How can a nanobody cover a surface that mixes exposed aromatic and aliphatic side chains with charged ones? This largely helical site, on a helix-turn-helix transcriptional regulator from Actinomycetes, poses that problem: nonpolar groups favor burial, while charges need water or a partner.

Target: MTTDTTRRPATGADPEQACPIAGVVDLVFSRWTTPILWALHEFGRQRFVELERRLTSISPKVLTQRLRQLERDGLVRRTYYPEVPPRVEYEISDLGRSLAPLFAALADWSAANLPQVEQARQDYDAR

Starting nanobody: ELQLVESGGGLVQAGGSLTVSCAASGDVKSIWQMGWSRQAPGKERELVAEIDIFGETYYADTVKGRFTISRDNAKNTLYLQMNSLKPEDTAMYYCAAFRVTPGSFSLHWGQGTQVTVSG

This is the structural model for those sequences.
Amino acid sequence: MTTDTTRRPATGADPEQACPIAGVVDLVFSRWTTPILWALHEFGRQRFVELERRLTSISPKVLTQRLRQLERDGLVRRTYYPEVPPRVEYEISDLGRSLAPLFAALADWSAANLPQVEQARQDYDAR
Amino acid sequence: ELQLVESGGGLVQAGGSLTVSCAASGDVKSIWQMGWSRQAPGKERELVAEIDIFGETYYADTVKGRFTISRDNAKNTLYLQMNSLKPEDTAMYYCAAFRVTPGSFSLHWGQGTQVTVSG
């Protein structure tokens, strides 16, 4: 890396302003984000046991953890109803729905460009 | 519309191997992940394996180490190589594709291919 690489504007940012997108990237590409958003998009508001039923390979512990992460990042909304017994429902938020174009674009880019990526990898490995 | 057609099922002896395939055709854009599920008579459909656009794979515990999922992007074809087959693997095997379009998340299924393990 050259000093000031390309005479780019100095941001003045310190490590505290490092990649703020990193946490979102980790969540978006976690294994369960897309299946959970699918279930909430397709079937609307769901209780935990209903999601668990639709996502047959996820453990209750992992589902709980992912729902908390999605709620924390605003992709899923959790609503508590103080009934007897209490009722909790989950639903996809508008922010969560806004991820669909991103997933679609990445899937399309991958399908169009993987042969070129594979060729570049082969060329590198043959050094 | 997206069409998924499975093939390669059949009768095989316990301990044997078999590869099933799923050809995707029609509107094949925006497929985020593909996978295999199976359903034995009288049982619920269960996820067997999946692979996403990054090549990350998942396997059910019951098949881990014996089955390998793979895809050929040039042919739009998904494969499941099944080794060390057991009678308990007898089931209808369904291909699934998970599409994400700008306005929708959707799950698409094929019609299935029968795998029967005798012995």

However plausible they seem, all structures and binding effects here are computed, not measured. Numbering is sequential along each chain, without an antibody scheme. Each candidate is built on and compared with the template, the best design so far.

What do T101S and F105P do in the binder's CDR3?

Prediction: Computed binding goes down. The template's Phe105 lies against target Thr34, Leu37, Trp38, His41, Ala100 and Phe103, while its Thr101 only grazes the surface. Losing the ring is the likelier cause, but the substitutions come together and the candidate cannot be placed reliably.

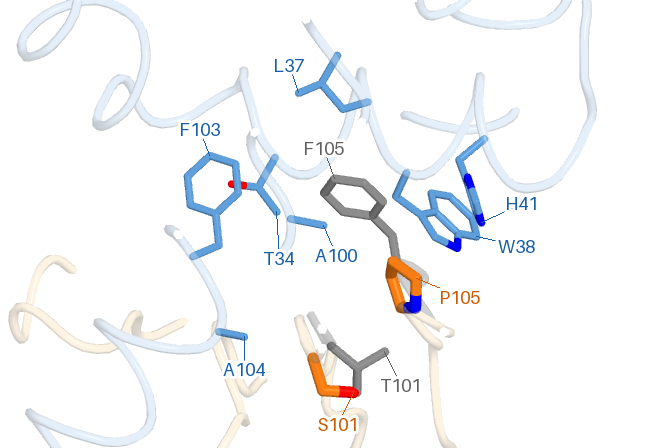
F105P and T101S are overlaid on the template's pose near target Trp38 and Phe103, with old side chains gray, new ones orange and target residues blue. Each close-up shows one of several predicted models, with close polar atoms joined by dashes; only those that persist from model to model count as bonds in the text.

What if T101S comes with F105H?

Prediction: The modelled interface deteriorates sharply, again without a dependable pose. Histidine keeps a ring but is more polar than phenylalanine, which may suit this mostly nonpolar patch poorly. T101S could also contribute.

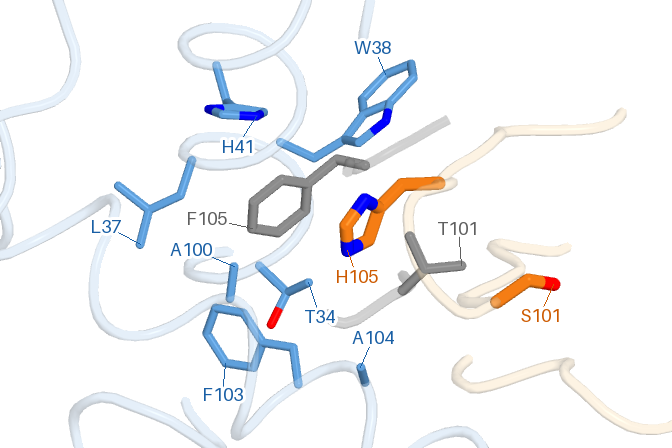
F105H and T101S are shown with target Leu37, Trp38 and Phe103.

How does P102M fare in CDR3?

Prediction: Computed binding holds about level, and the template stays. Methionine rests on target Pro101 as proline does, so this contact seems not to require a ring.

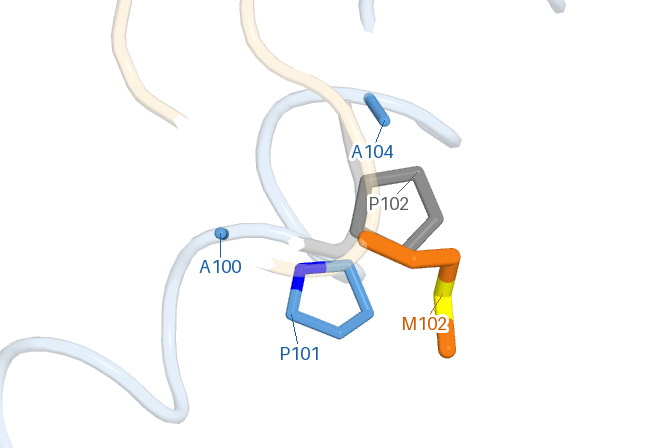
P102M is shown with target Ala100, Pro101 and Ala104.

What follows from S30G in CDR1?

Prediction: Computed binding goes up, and this candidate becomes the template. Glycine gives up serine's contact with target Ala104 and its side-chain hydrogen bond to target Asp108, keeping the backbone bond. Lost contacts do not explain the gain; greater backbone freedom might.

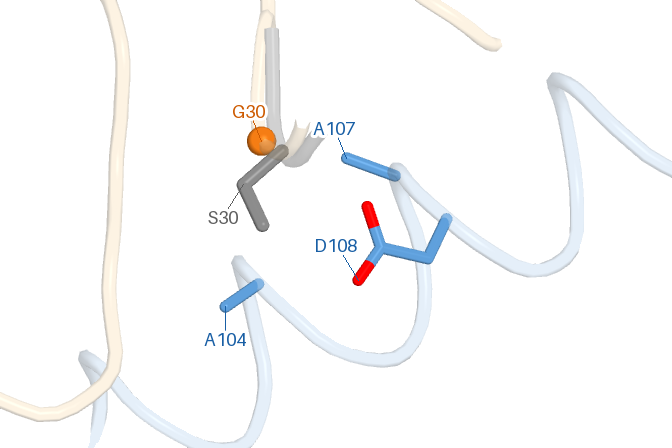
S30G is shown with target Ala104, Ala107 and Asp108.

What happens with V100F and F105N in CDR3?

Prediction: Computed binding goes down steeply. In the template, Val100 and Phe105 both touch target Ala100 and Phe103. Enlarging one may crowd this patch, and making the other small and polar may uncover it, but no reliable pose emerges to check either idea.

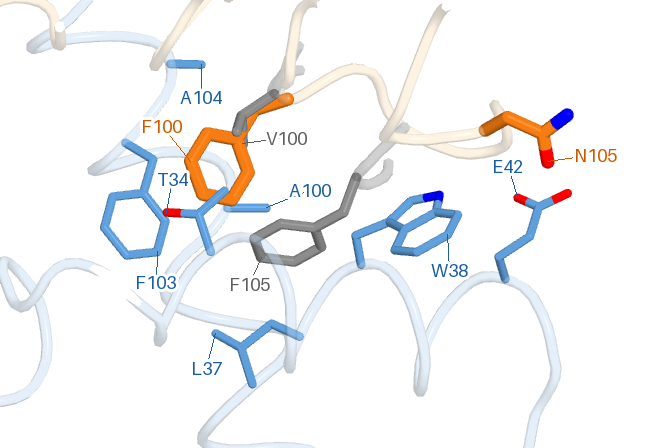
V100F and F105N are overlaid on the template's pose near target Trp38, Ala100 and Phe103.

How do I53V in CDR2 and G103T in CDR3 fare together?

Prediction: The modelled interface improves, and both are carried forward. Binder Ile53 contacts target Leu106, Ala107 and Ser110, with a backbone hydrogen bond to the last; the smaller valine keeps only Ala107. Binder Thr103 brushes target His41, as glycine does, and also Ala100. These contacts neither explain the gain nor single out one substitution.

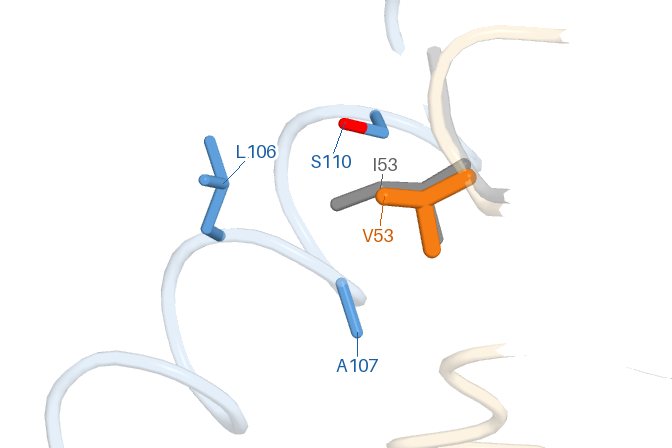
I53V is shown with target Leu106, Ala107 and Ser110.

What does Q33Y do in CDR1?

Prediction: The modelled interface deteriorates greatly. Tyrosine settles on target Pro35, which glutamine only skims. Despite some new contacts elsewhere, binder Phe98 loses target Pro35, binder Trp32 loses target Phe29, and binder Leu47 loses its backbone hydrogen bond to target Ser57. The bulky ring may displace its neighbors.

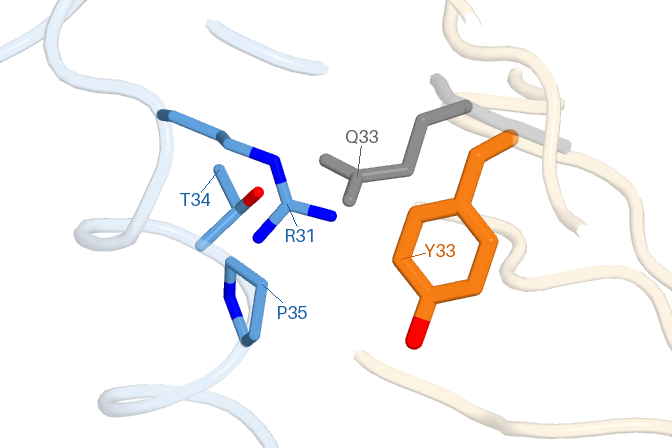
Q33Y is shown with target Arg31, Thr34 and Pro35.

What about V53W in CDR2?

Prediction: Computed binding is essentially unchanged, so valine stays. Tryptophan trades target Ala107 for Leu106 and a backbone hydrogen bond to Ser110. Binder Phe54 moves from target Phe29 and Leu106 to Trp109, Val117 and Arg121, so gains and losses may cancel.

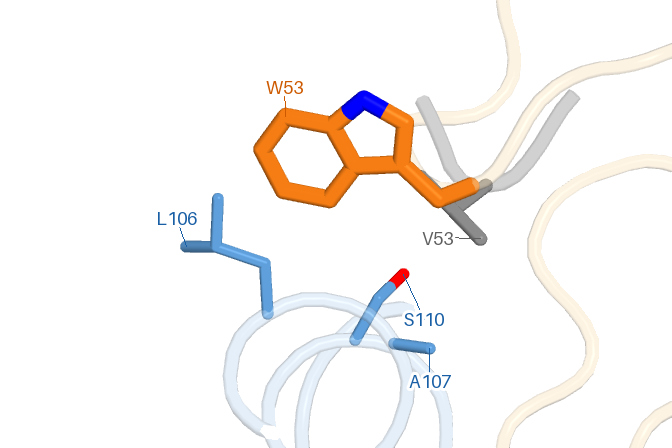
V53W is shown with target Leu106, Ala107 and Ser110.

What comes of pairing K29R in CDR1 with P102L?

Prediction: Computed binding goes far down. Binder Lys29 lies against target Asp108, which arginine hardly reaches despite having the same charge. Leucine keeps proline's contact with target Pro101. These small changes leave so large a drop unexplained.

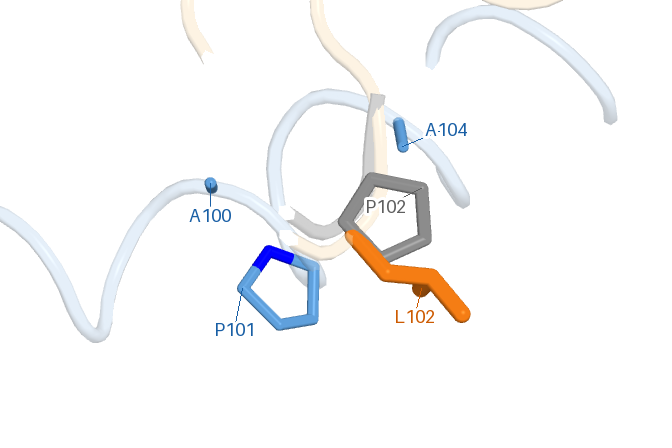
P102L is shown with target Ala100, Pro101 and Ala104.

How does P102D compare with the template?

Prediction: The modelled interface deteriorates. Aspartate still meets target Pro101, but that nonpolar ring offers its charge no partner, a plausible reason why it fares worse than proline or methionine.

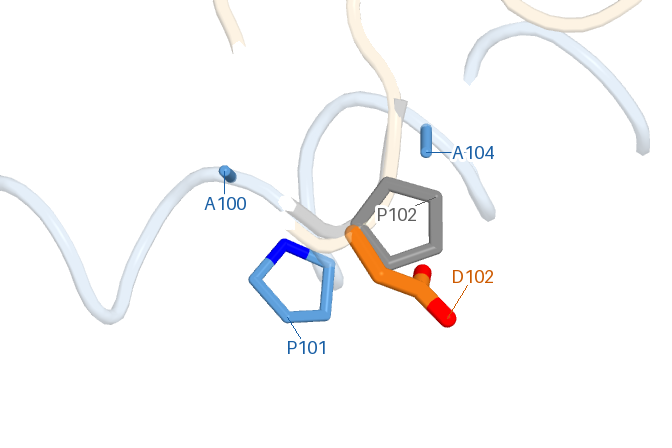
P102D is shown with target Ala100, Pro101 and Ala104.

What if P102L accompanies Y58N in CDR2?

Prediction: Computed binding goes down heavily, and the pose becomes uncertain. The template's Tyr58 leans on target Arg31, a contact the shorter asparagine may be unable to make. Yet both candidates containing P102L fare badly, so either substitution could be responsible.

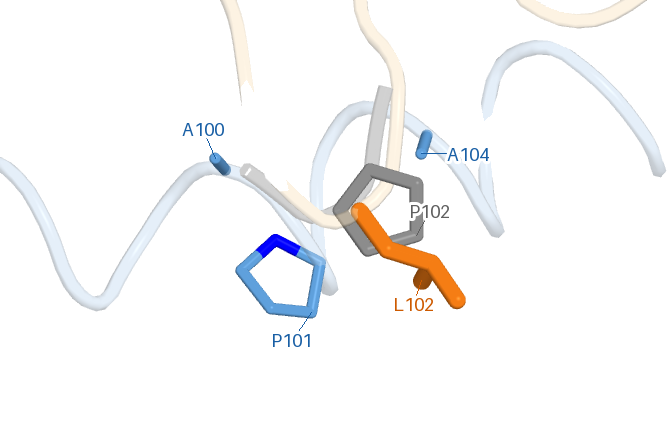
P102L appears beside target Ala100, Pro101 and Ala104.

What is the effect of W32I in CDR1?

Prediction: The modelled interface improves, and Ile32 joins the template. Isoleucine retains tryptophan's packing against target Thr34, Phe103, Leu106 and Ala107, but loses Phe29 and the hydrogen bond to Thr34. Binder Val53 shifts from target Ala107 to Leu106 and Ser110, and binder Phe98 gains target Thr34, while binder Lys29 and Gly30 release target Asp108. A smaller hydrophobic side chain may let the surrounding loops settle better.

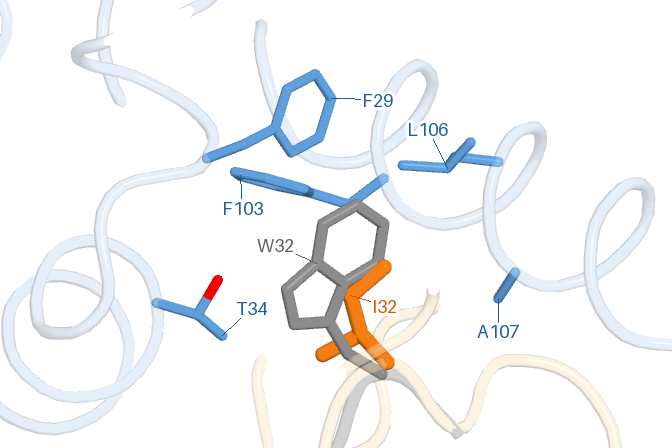
W32I is shown with target Phe29, Thr34, Phe103 and Leu106.

Where does D52Q in CDR2 lead?

Prediction: Computed binding stays about the same, and the template is retained. Aspartate has no steady target contact, and glutamine only grazes target Arg31. Nearby shifts, including added packing of binder Glu50 on that arginine, bring no net benefit.

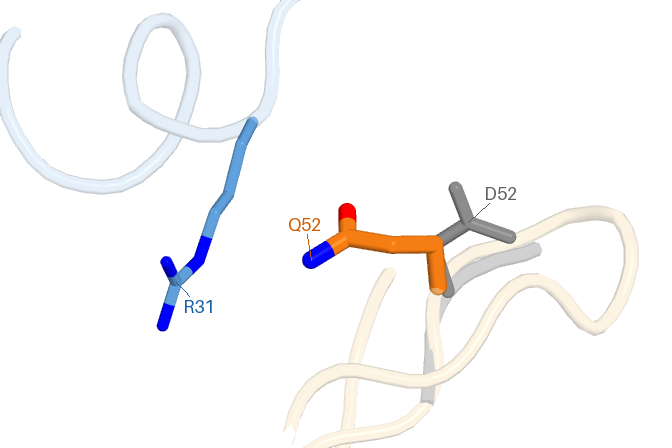
D52Q is shown with target Arg31.

How does F54L fare in CDR2?

Prediction: Computed binding goes down. Binder Phe54 spans target Phe29 and Leu106, whereas leucine reaches only Phe29. The broader ring probably covers this hydrophobic patch better.

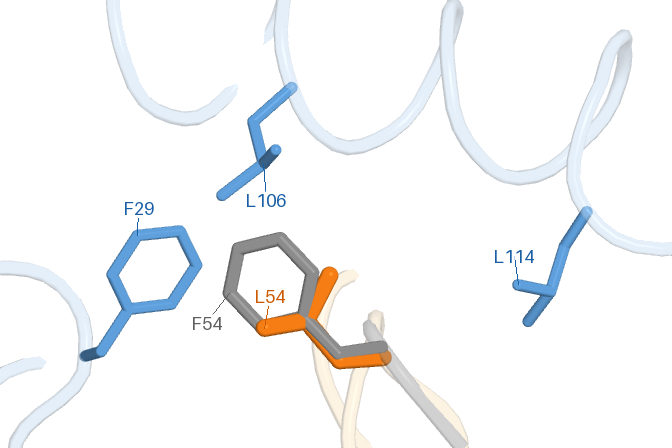
F54L is shown with target Phe29, Leu106 and Leu114.

What happens when D52Q comes with F98Y in CDR3?

Prediction: Computed binding goes up, and both are kept. Tyrosine, like phenylalanine, contacts target Thr34, Pro35 and Trp38, while binder Gln52 again skims target Arg31. Among other shifts, binder Gln33 gains target Pro35 and binder Gly30 regains its bond to target Asp108. Since D52Q alone is neutral, F98Y probably supplies the gain, perhaps jointly with it, though no hydrogen bond appears for the new hydroxyl.

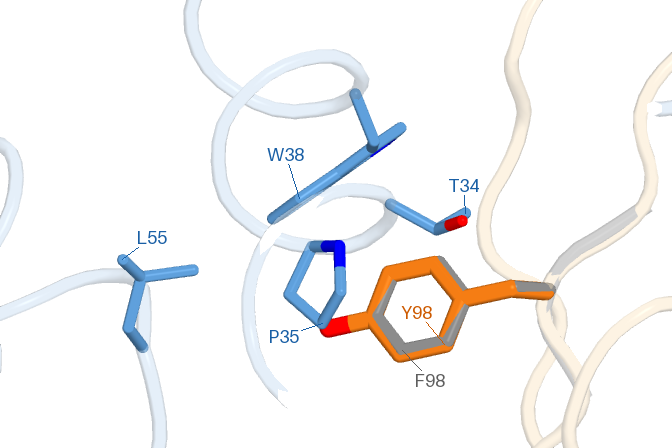
F98Y is shown with target Thr34, Pro35 and Trp38.

This candidate is the best overall, carrying S30G, W32I, D52Q, I53V, F98Y and G103T. Its interface is confidently modelled, and its predicted binding is far better than the starting nanobody's.

Final nanobody: ELQLVESGGGLVQAGGSLTVSCAASGDVKGIIQMGWSRQAPGKERELVAEIQVFGETYYADTVKGRFTISRDNAKNTLYLQMNSLKPEDTAMYYCAAYRVTPTSFSLHWGQGTQVTVSG

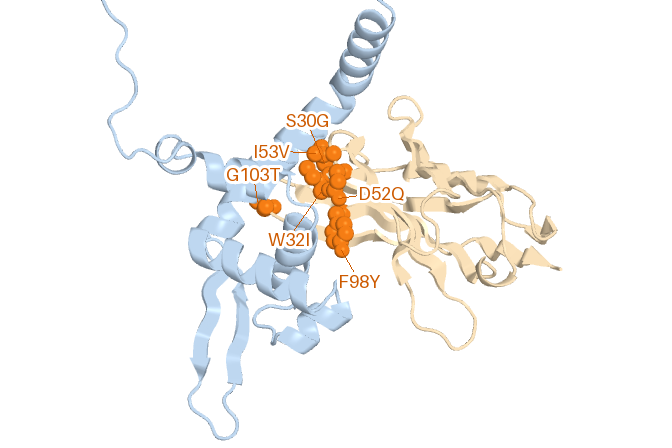
The final complex shows the target in pale blue, the binder in pale orange and the substituted side chains as orange spheres.

For this target, the predictions favor hydrophobic coverage with a few polar anchors. Binder Tyr98, Phe105 and Leu107 gather around target Trp38, and binder Phe54 bridges target Phe29 and Leu106. Compact aliphatic side chains at binder positions 32, 53 and 100 fit along the target helix bearing Phe103 and Leu106, while proline or methionine suits binder position 102. Target Arg31 takes a salt bridge from binder Glu50 and packing from binder Tyr58. Binder Gly30, Leu47 and Val53 make backbone hydrogen bonds to target Asp108, Ser57 and Ser110, respectively.

In the binder, the predictions disfavor a bulky tyrosine at 33, leucine in place of the ring at 54 and a negative charge at 102. Replacing Phe105 or Tyr58, or introducing Arg29, Phe100 or Leu102, also looks risky, though that evidence comes only from paired substitutions.